User: The target is a LeuA allosteric (dimerisation) domain-containing protein from Gordonia, of the 2-isopropylmalate synthase family: MDWNGFTSTYAPEGSIRLGSWTIEPAARDQIDCRATLSIDDRTMSLHAKASGPISAMTSMLYDIGAPIQILSLHQRTSGDQVITFLLCENDDRQCWAAGFGASSDEASVNALIAGANRLLPTARL

The starting nanobody is: QLQLVESGGGLVQAGGSMRLSCAASRNVGIVEMGWHRQAPGKQRELVAKISGSTTTYADSVKGRFTISRDNTKNTVYLQMNSLKVEDTAVYYCAAFDFPEFKDYWGQGTQVTVSS

Predicted complex (target, then binder):
Amino acid sequence: MDWNGFTSTYAPEGSIRLGSWTIEPAARDQIDCRATLSIDDRTMSLHAKASGPISAMTSMLYDIGAPIQILSLHQRTSGDQVITFLLCENDDRQCWAAGFGASSDEASVNALIAGANRLLPTARL
Amino acid sequence: QLQLVESGGGLVQAGGSMRLSCAASRNVGIVEMGWHRQAPGKQRELVAKISGSTTTYADSVKGRFTISRDNTKNTVYLQMNSLKVEDTAVYYCAAFDFPEFKDYWGQGTQVTVSS
Repeated sequence: MDWNGFTSTYAPEGSIRLGSWTIEPAARDQIDCRATLSIDDRTMSLHAKASGPISAMTSMLYDIGAPIQILSLHQRTSGDQVITFLLCENDDRQCWAAGFGASSDEASVNALIAGANRLLPTARL
Repeated sequence: QLQLVESGGGLVQAGGSMRLSCAASRNVGIVEMGWHRQAPGKQRELVAKISGSTTTYADSVKGRFTISRDNTKNTVYLQMNSLKVEDTAVYYCAAFDFPEFKDYWGQGTQVTVSS
């Protein structure tokens, strides 16, 4: 499997896409996170309070019918990017997913969206 | 188990060029490949690495060395131009493997730059 095969398998584009994404501090070491997610042609504005960006995004994915659990997380710096690897689970299926970003949080959120796209294909849930 | 085999080392005059090759026993799951070197009495240091299209170089080799990867042959290359005596070292190939999350090393190849 070459690099294109790796990225198309573990970091696929799919029906779920991240648009805007903002994080503000909140009380009790939480964050107030707002994002736009697109599912095919639909765009939704979402809000979550959580202990961190990954928890916020899992909450948002749950709200759109794409519940994902994270069983394992690994990270590595590669050049000027971070790569996050997530072992993702939805009910009876598991997969590895990868995401890239300039920061740990960005790479992890992208990996989570890739995991949702791998486990929950195109059809509306 | 991933195996890495280096080739292409040897003796070269200062100002010359040399190309190192490193063949991996498989292409599946290799996220990153690169080259490190160790001169006598010194610590092993990063020379260059490549992940996808992203490359990283040590400051001492920027502009002189080029790393490239041929995924169809499971091979990474180090093109070394404008070689200096201080480039003399054993050059090691390294690879980071997924899903093992491990770094693998070759046996090394000697590069000697004479004045």

Where do they meet?

Model: All structures and binding outcomes here are computed, not measured. Numbering runs sequentially along each chain, without an antibody scheme.

The target site combines helix residues F6 and Y10 with strand residues H74, R76, F85 and W96. The nanobody's V31 in CDR1, and F98 and F101 in CDR3, cover the aromatic residues. Its F96 lies against target R76, which forms salt bridges with binder E32 and D103.

User: What does N27G+F96K do?

Model: The pair is predicted to be deleterious, so the start remains the working design. Originally, N27 in CDR1 grazes target M1 and D2, and F96 rests on target R76. Lysine may repel that arginine, but the variant cannot be placed reliably, and neither substitution is isolated.

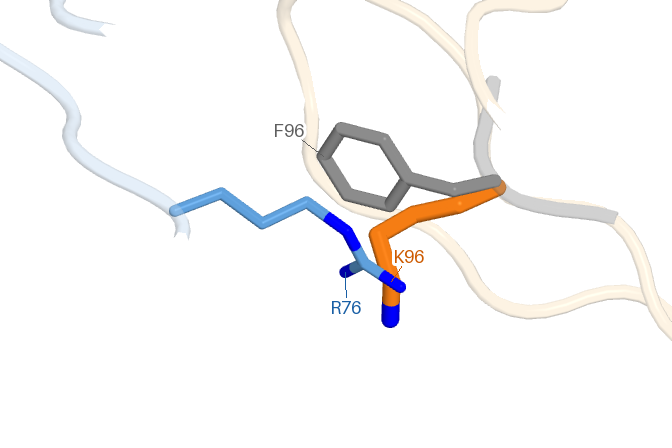
F96K beside target R76, overlaid on the earlier pose, with the old side chain gray, the new one orange and the target blue. Throughout, dashed lines are the polar contacts of just the one model drawn; only those that persist from model to model count as bonds in the text.

User: And V31I?

Model: V31I is predicted to be beneficial and enters the working design. This CDR1 residue keeps its contacts with target F6 and F85 and now reaches W3, against which binder S51 also settles. The extra methyl group probably fills hydrophobic space among the rings.

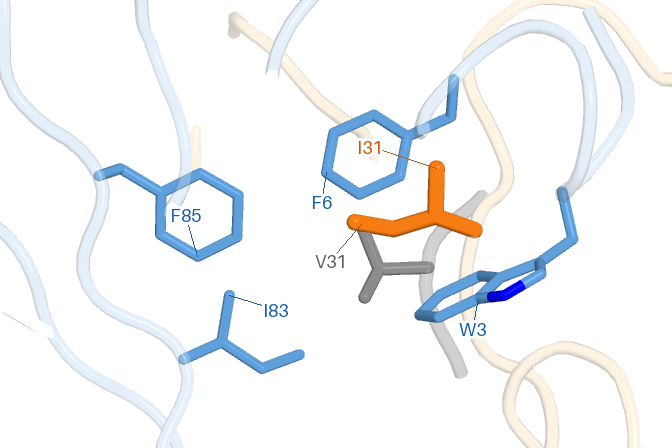
V31I among target W3, F6, I83 and F85.

User: What about S51M in CDR2?

Model: The prediction is strongly beneficial, and M51 is carried forward. Serine touches target W3 and hydrogen-bonds to S78; methionine gives up that bond but lies against W3, S78 and I83. Its long nonpolar chain seems to cover this patch better. Elsewhere, binder E32 gains a hydrogen bond to target S78, while binder T56 and F96 meet target G79 and F85, respectively.

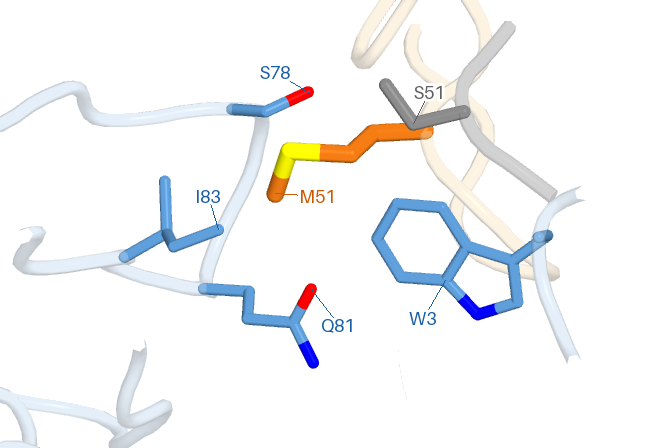
S51M with target W3, S78, Q81 and I83.

User: How does F98Y fare?

Model: It is predicted to be strongly deleterious, so F98 stays. Phenylalanine nestles among target F6, Y10, F85 and W96. Tyrosine keeps the first two and touches M1, but loses F85 and W96 as the pose shifts. Hydrogen bonds from binder E32 and T56 disappear too. The aromatic cluster may have no room or partner for a hydroxyl.

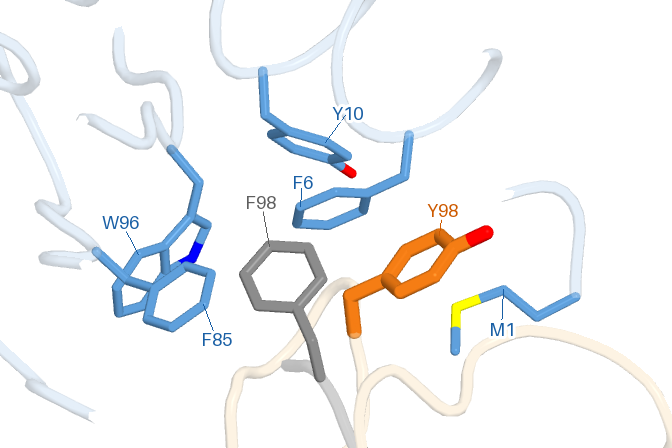
F98Y with target M1, F6, Y10, F85 and W96.

User: And the same exchange nearby, F101Y?

Model: This too is predicted to be strongly deleterious and is dropped. The ring retains target H74 and F85 but trades W96 for R76 and a hydrogen bond to the Q75 backbone. Binder K49 also ends up near the similarly positive R76. The new bond apparently cannot repay those disturbances.

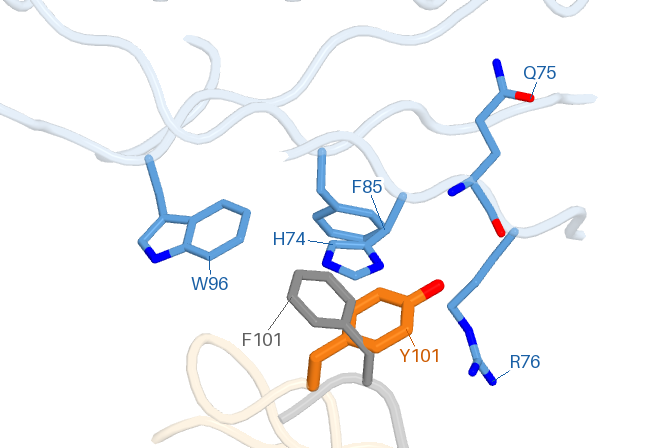
F101Y with target H74, Q75, R76, F85 and W96.

User: What happens with F98P?

Model: A strongly deleterious effect is predicted, leaving the working design unchanged. Proline keeps target Y10 and W96 but loses F6 and F85, and the nanobody docks differently. It probably cannot span the cluster and may also bend CDR3.

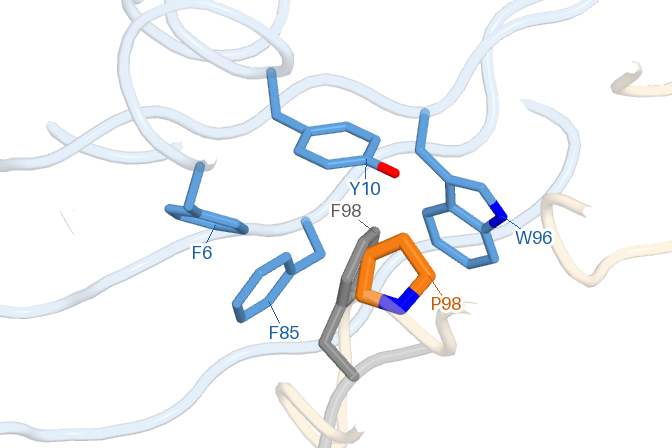
F98P with target F6, Y10, F85 and W96.

User: What does T56Y change?

Model: It is predicted to be neutral, and T56 is retained. In CDR2, threonine touches target G79 and hydrogen-bonds to its backbone. Tyrosine keeps only the contact, suggesting that the bond is dispensable or that the ring compensates.

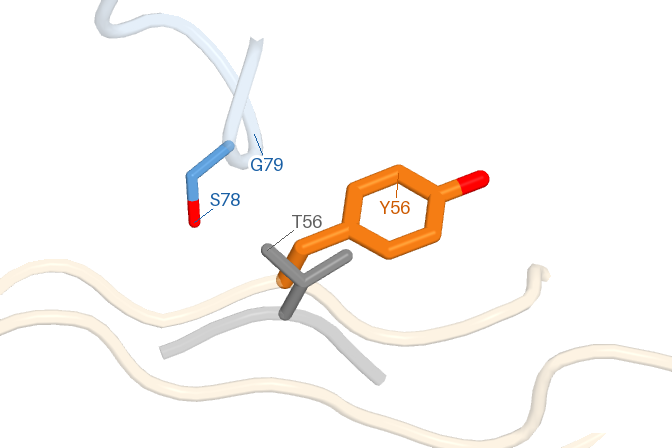
T56Y beside target S78 and G79.

User: How about D103F?

Model: That design is set aside, since the substitution is predicted to be strongly deleterious. The salt bridge to target R76 is lost, and phenylalanine meets target M1 in a different binding orientation. The charge pair likely helps position CDR3.

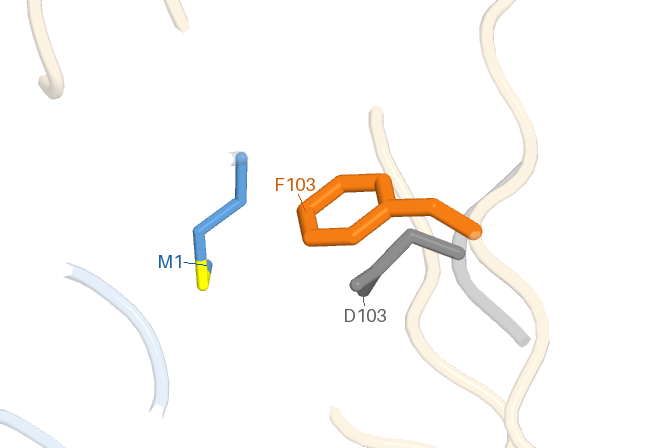
D103F near target M1, with the old binder overlaid on the new pose.

User: And F96Q+F98V?

Model: Together they are predicted to be strongly deleterious, and neither is kept. Position 96 leaves target R76 and F85 for Y10. V98 still touches the same aromatic cluster, but the pose moves, binder E32 loses its bonds to target R76 and S78, and binder I31 loses target F6. The substitutions' separate effects are unknown.

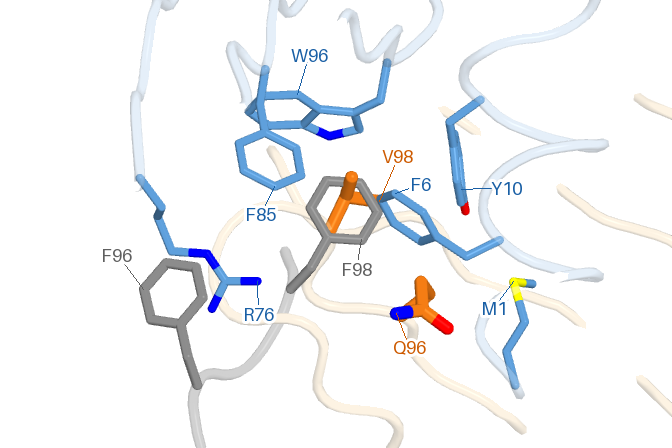
F96Q+F98V with target M1, F6, Y10, R76, F85 and W96.

User: What does G52I do in CDR2?

Model: It is predicted to be deleterious, so glycine stays. G52 only brushes target W3, whereas isoleucine presses against target W3 and F100. However, binder M51 loses W3, and binder E32 loses its bond to target S78. The added bulk may displace its neighbour.

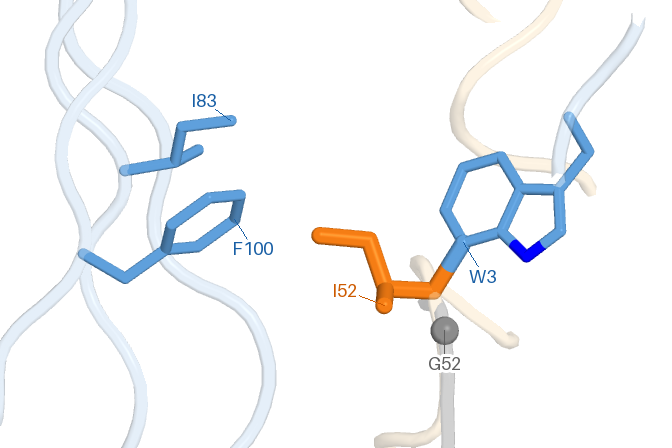
G52I with target W3, I83 and F100.

User: What about D103Y?

Model: Tyrosine here is predicted to be strongly deleterious and is not adopted. It lies against target R76 and hydrogen-bonds to it, but the salt bridge is gone and binder K49 sits near that arginine. Together with D103F, this suggests that the negative charge matters.

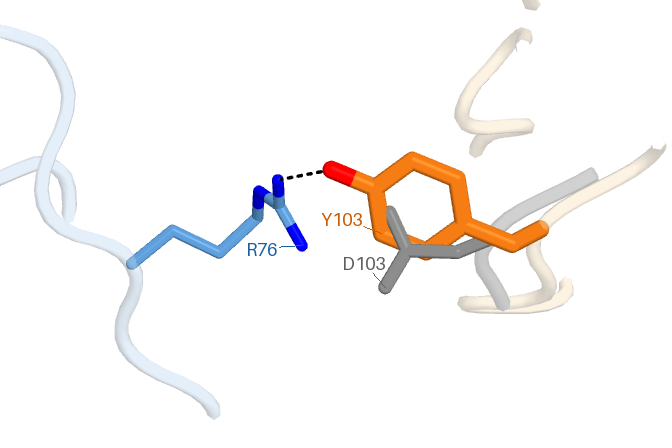
D103Y beside target R76.

User: How does G29L+F96Y compare?

Model: The combination is predicted to be beneficial, and both join the working design. In CDR1, G29 scarcely reaches target M1, while leucine rests on F6. Y96 keeps target R76 but no longer contacts F85. Extra hydrophobic cover on the helix could explain the gain, though neither substitution can be credited alone.

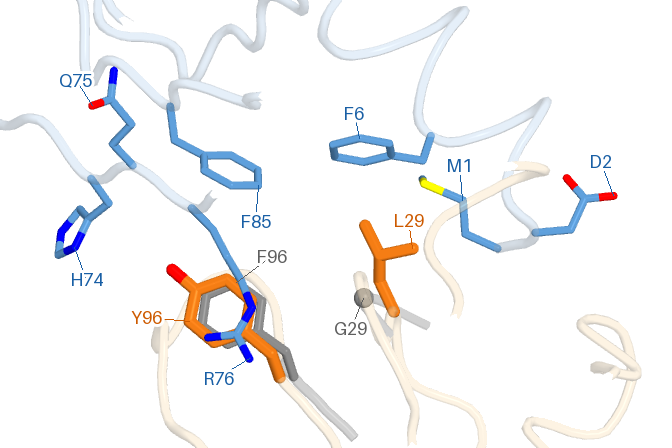
G29L+F96Y with target residues including M1, F6, R76 and F85.

User: And Y96W+F101G?

Model: This pair is predicted to be strongly deleterious and is discarded. Tryptophan keeps target R76 and adds H74 and F85, but glycine gives up target F85 and W96 and hardly reaches H74. Removing the F101 ring is a plausible cause, although the tryptophan may contribute.

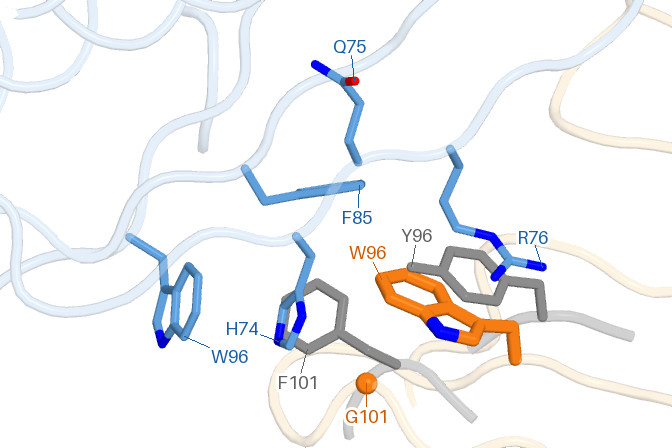
Y96W+F101G with target H74, Q75, R76, F85 and W96.

User: What is the effect of P99D?

Model: The prediction is neutral, and proline remains. This CDR3 residue only skims target W96, and aspartate makes no lasting contact, so there seems to be little at stake.

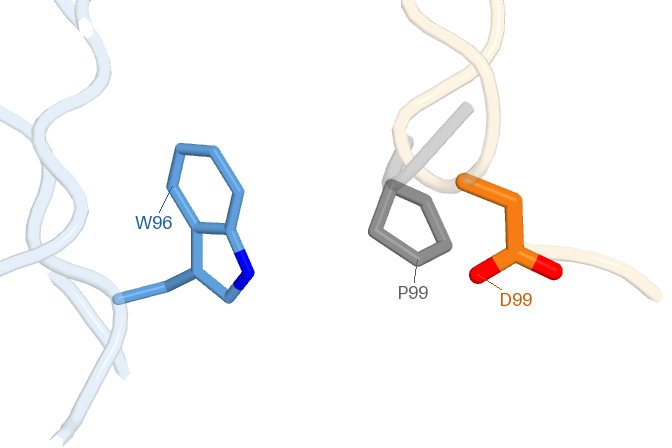
P99D near target W96.

User: What about Y96T?

Model: Y96T is predicted to be deleterious, so Y96 stays. Threonine has only a glancing contact with target R76, where the ring lay against it. Binder E32 also loses its bonds to target R76 and S78, despite new contacts from CDR2. A ring at 96 may hold the arginine in place for pairing.

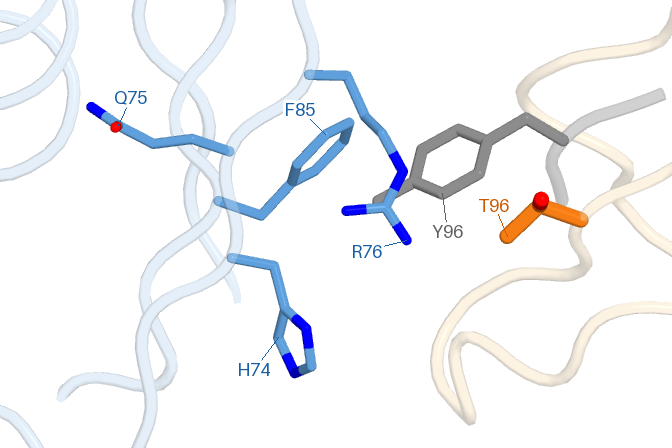
Y96T with target H74, Q75, R76 and F85.

User: How does I31L+E32Y fare?

Model: It is predicted to be strongly deleterious, and the working design stands. Beforehand, I31 contacts target F6 and F85, while E32 bonds to target R76 and S78. The variant has no dependable pose, so its contacts cannot explain the result. Either the lost charge or the altered shapes could be responsible.

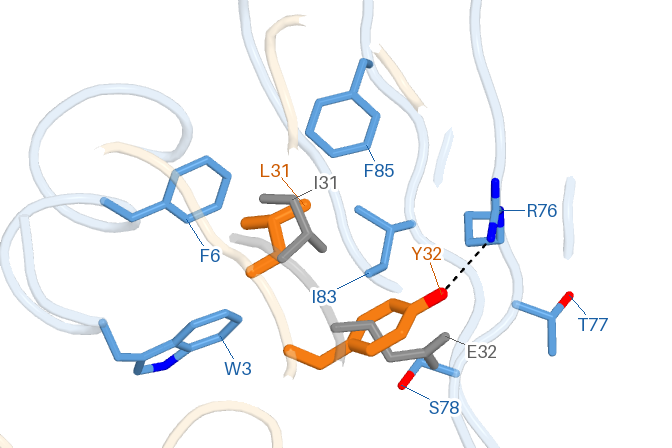
I31L+E32Y with target residues including F6, R76, S78 and F85.

User: And L29F?

Model: A neutral effect is predicted, so leucine is kept. Phenylalanine adds target M1 and W3 to the existing F6 contact, but binder I31 loses F6. The gain and loss may cancel.

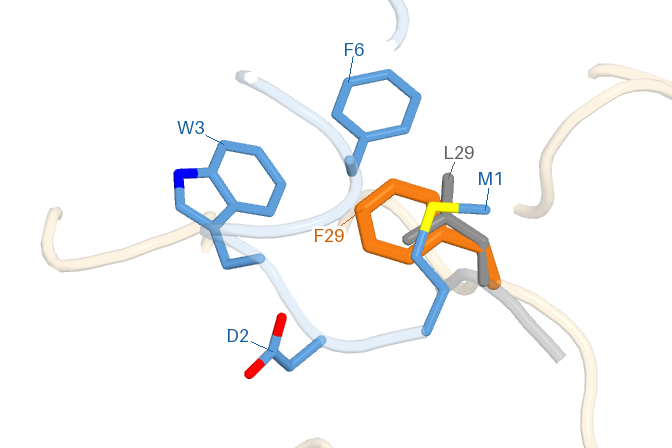
L29F with target M1, D2, W3 and F6.

User: What does D97V do?

Model: It is predicted to be beneficial and becomes part of the working design. Neither side chain at this CDR3 position touches the target consistently, so the contacts do not explain the gain. An effect on loop shape or charge is possible.

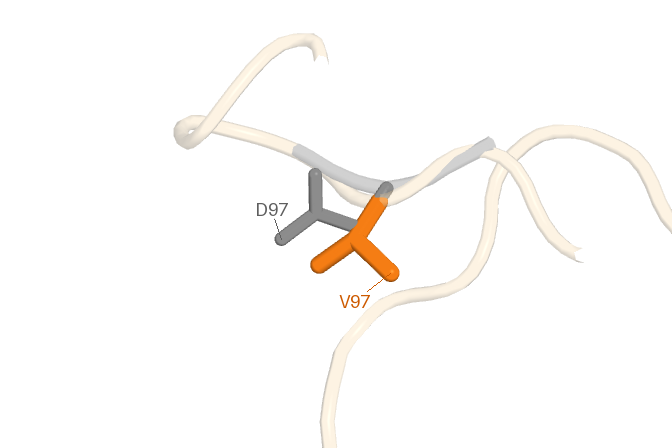
D97V, with no target residue close enough to be drawn.

User: Which design ranks best overall?

Model: The one carrying G29L+V31I+S51M+F96Y+D97V, which is predicted to bind far better than the start and has a confidently modelled interface: QLQLVESGGGLVQAGGSMRLSCAASRNVLIIEMGWHRQAPGKQRELVAKIMGSTTTYADSVKGRFTISRDNTKNTVYLQMNSLKVEDTAVYYCAAYVFPEFKDYWGQGTQVTVSS

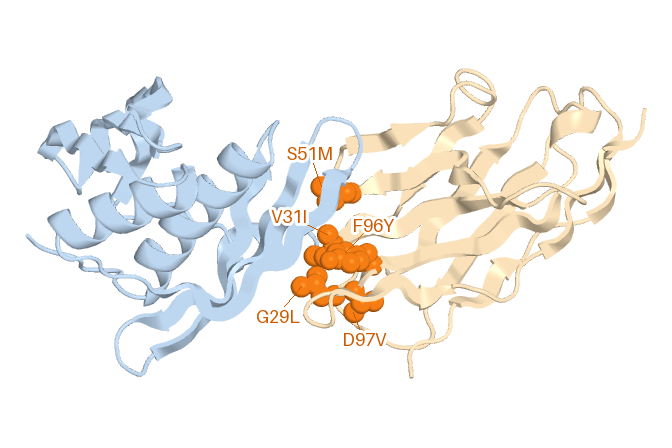
The final complex, with the target pale blue, the binder pale orange and side chains that differ from the start as orange spheres.

User: What does this target want from a binder?

Model: The predictions favor nonpolar cover for its aromatic surface. That means phenylalanines at binder positions 98 and 101, isoleucine at 31 against target F6 and F85, and methionine at 51 reaching target W3 and I83. Around target R76, they favor acidic residues at binder 32 and 103 with an aromatic ring at 96, although E32 is never changed alone. Leucine and phenylalanine serve similarly at 29, valine is preferred to aspartate at 97, and 56 and 99 tolerate the substitutions tried.

They disfavor adding hydroxyls at 98 or 101, shrinking the CDR3 rings, replacing the acids beside R76 with aromatics, and putting isoleucine's bulk at 52. Added contacts seem to help most when the existing aromatic packing and salt bridges survive.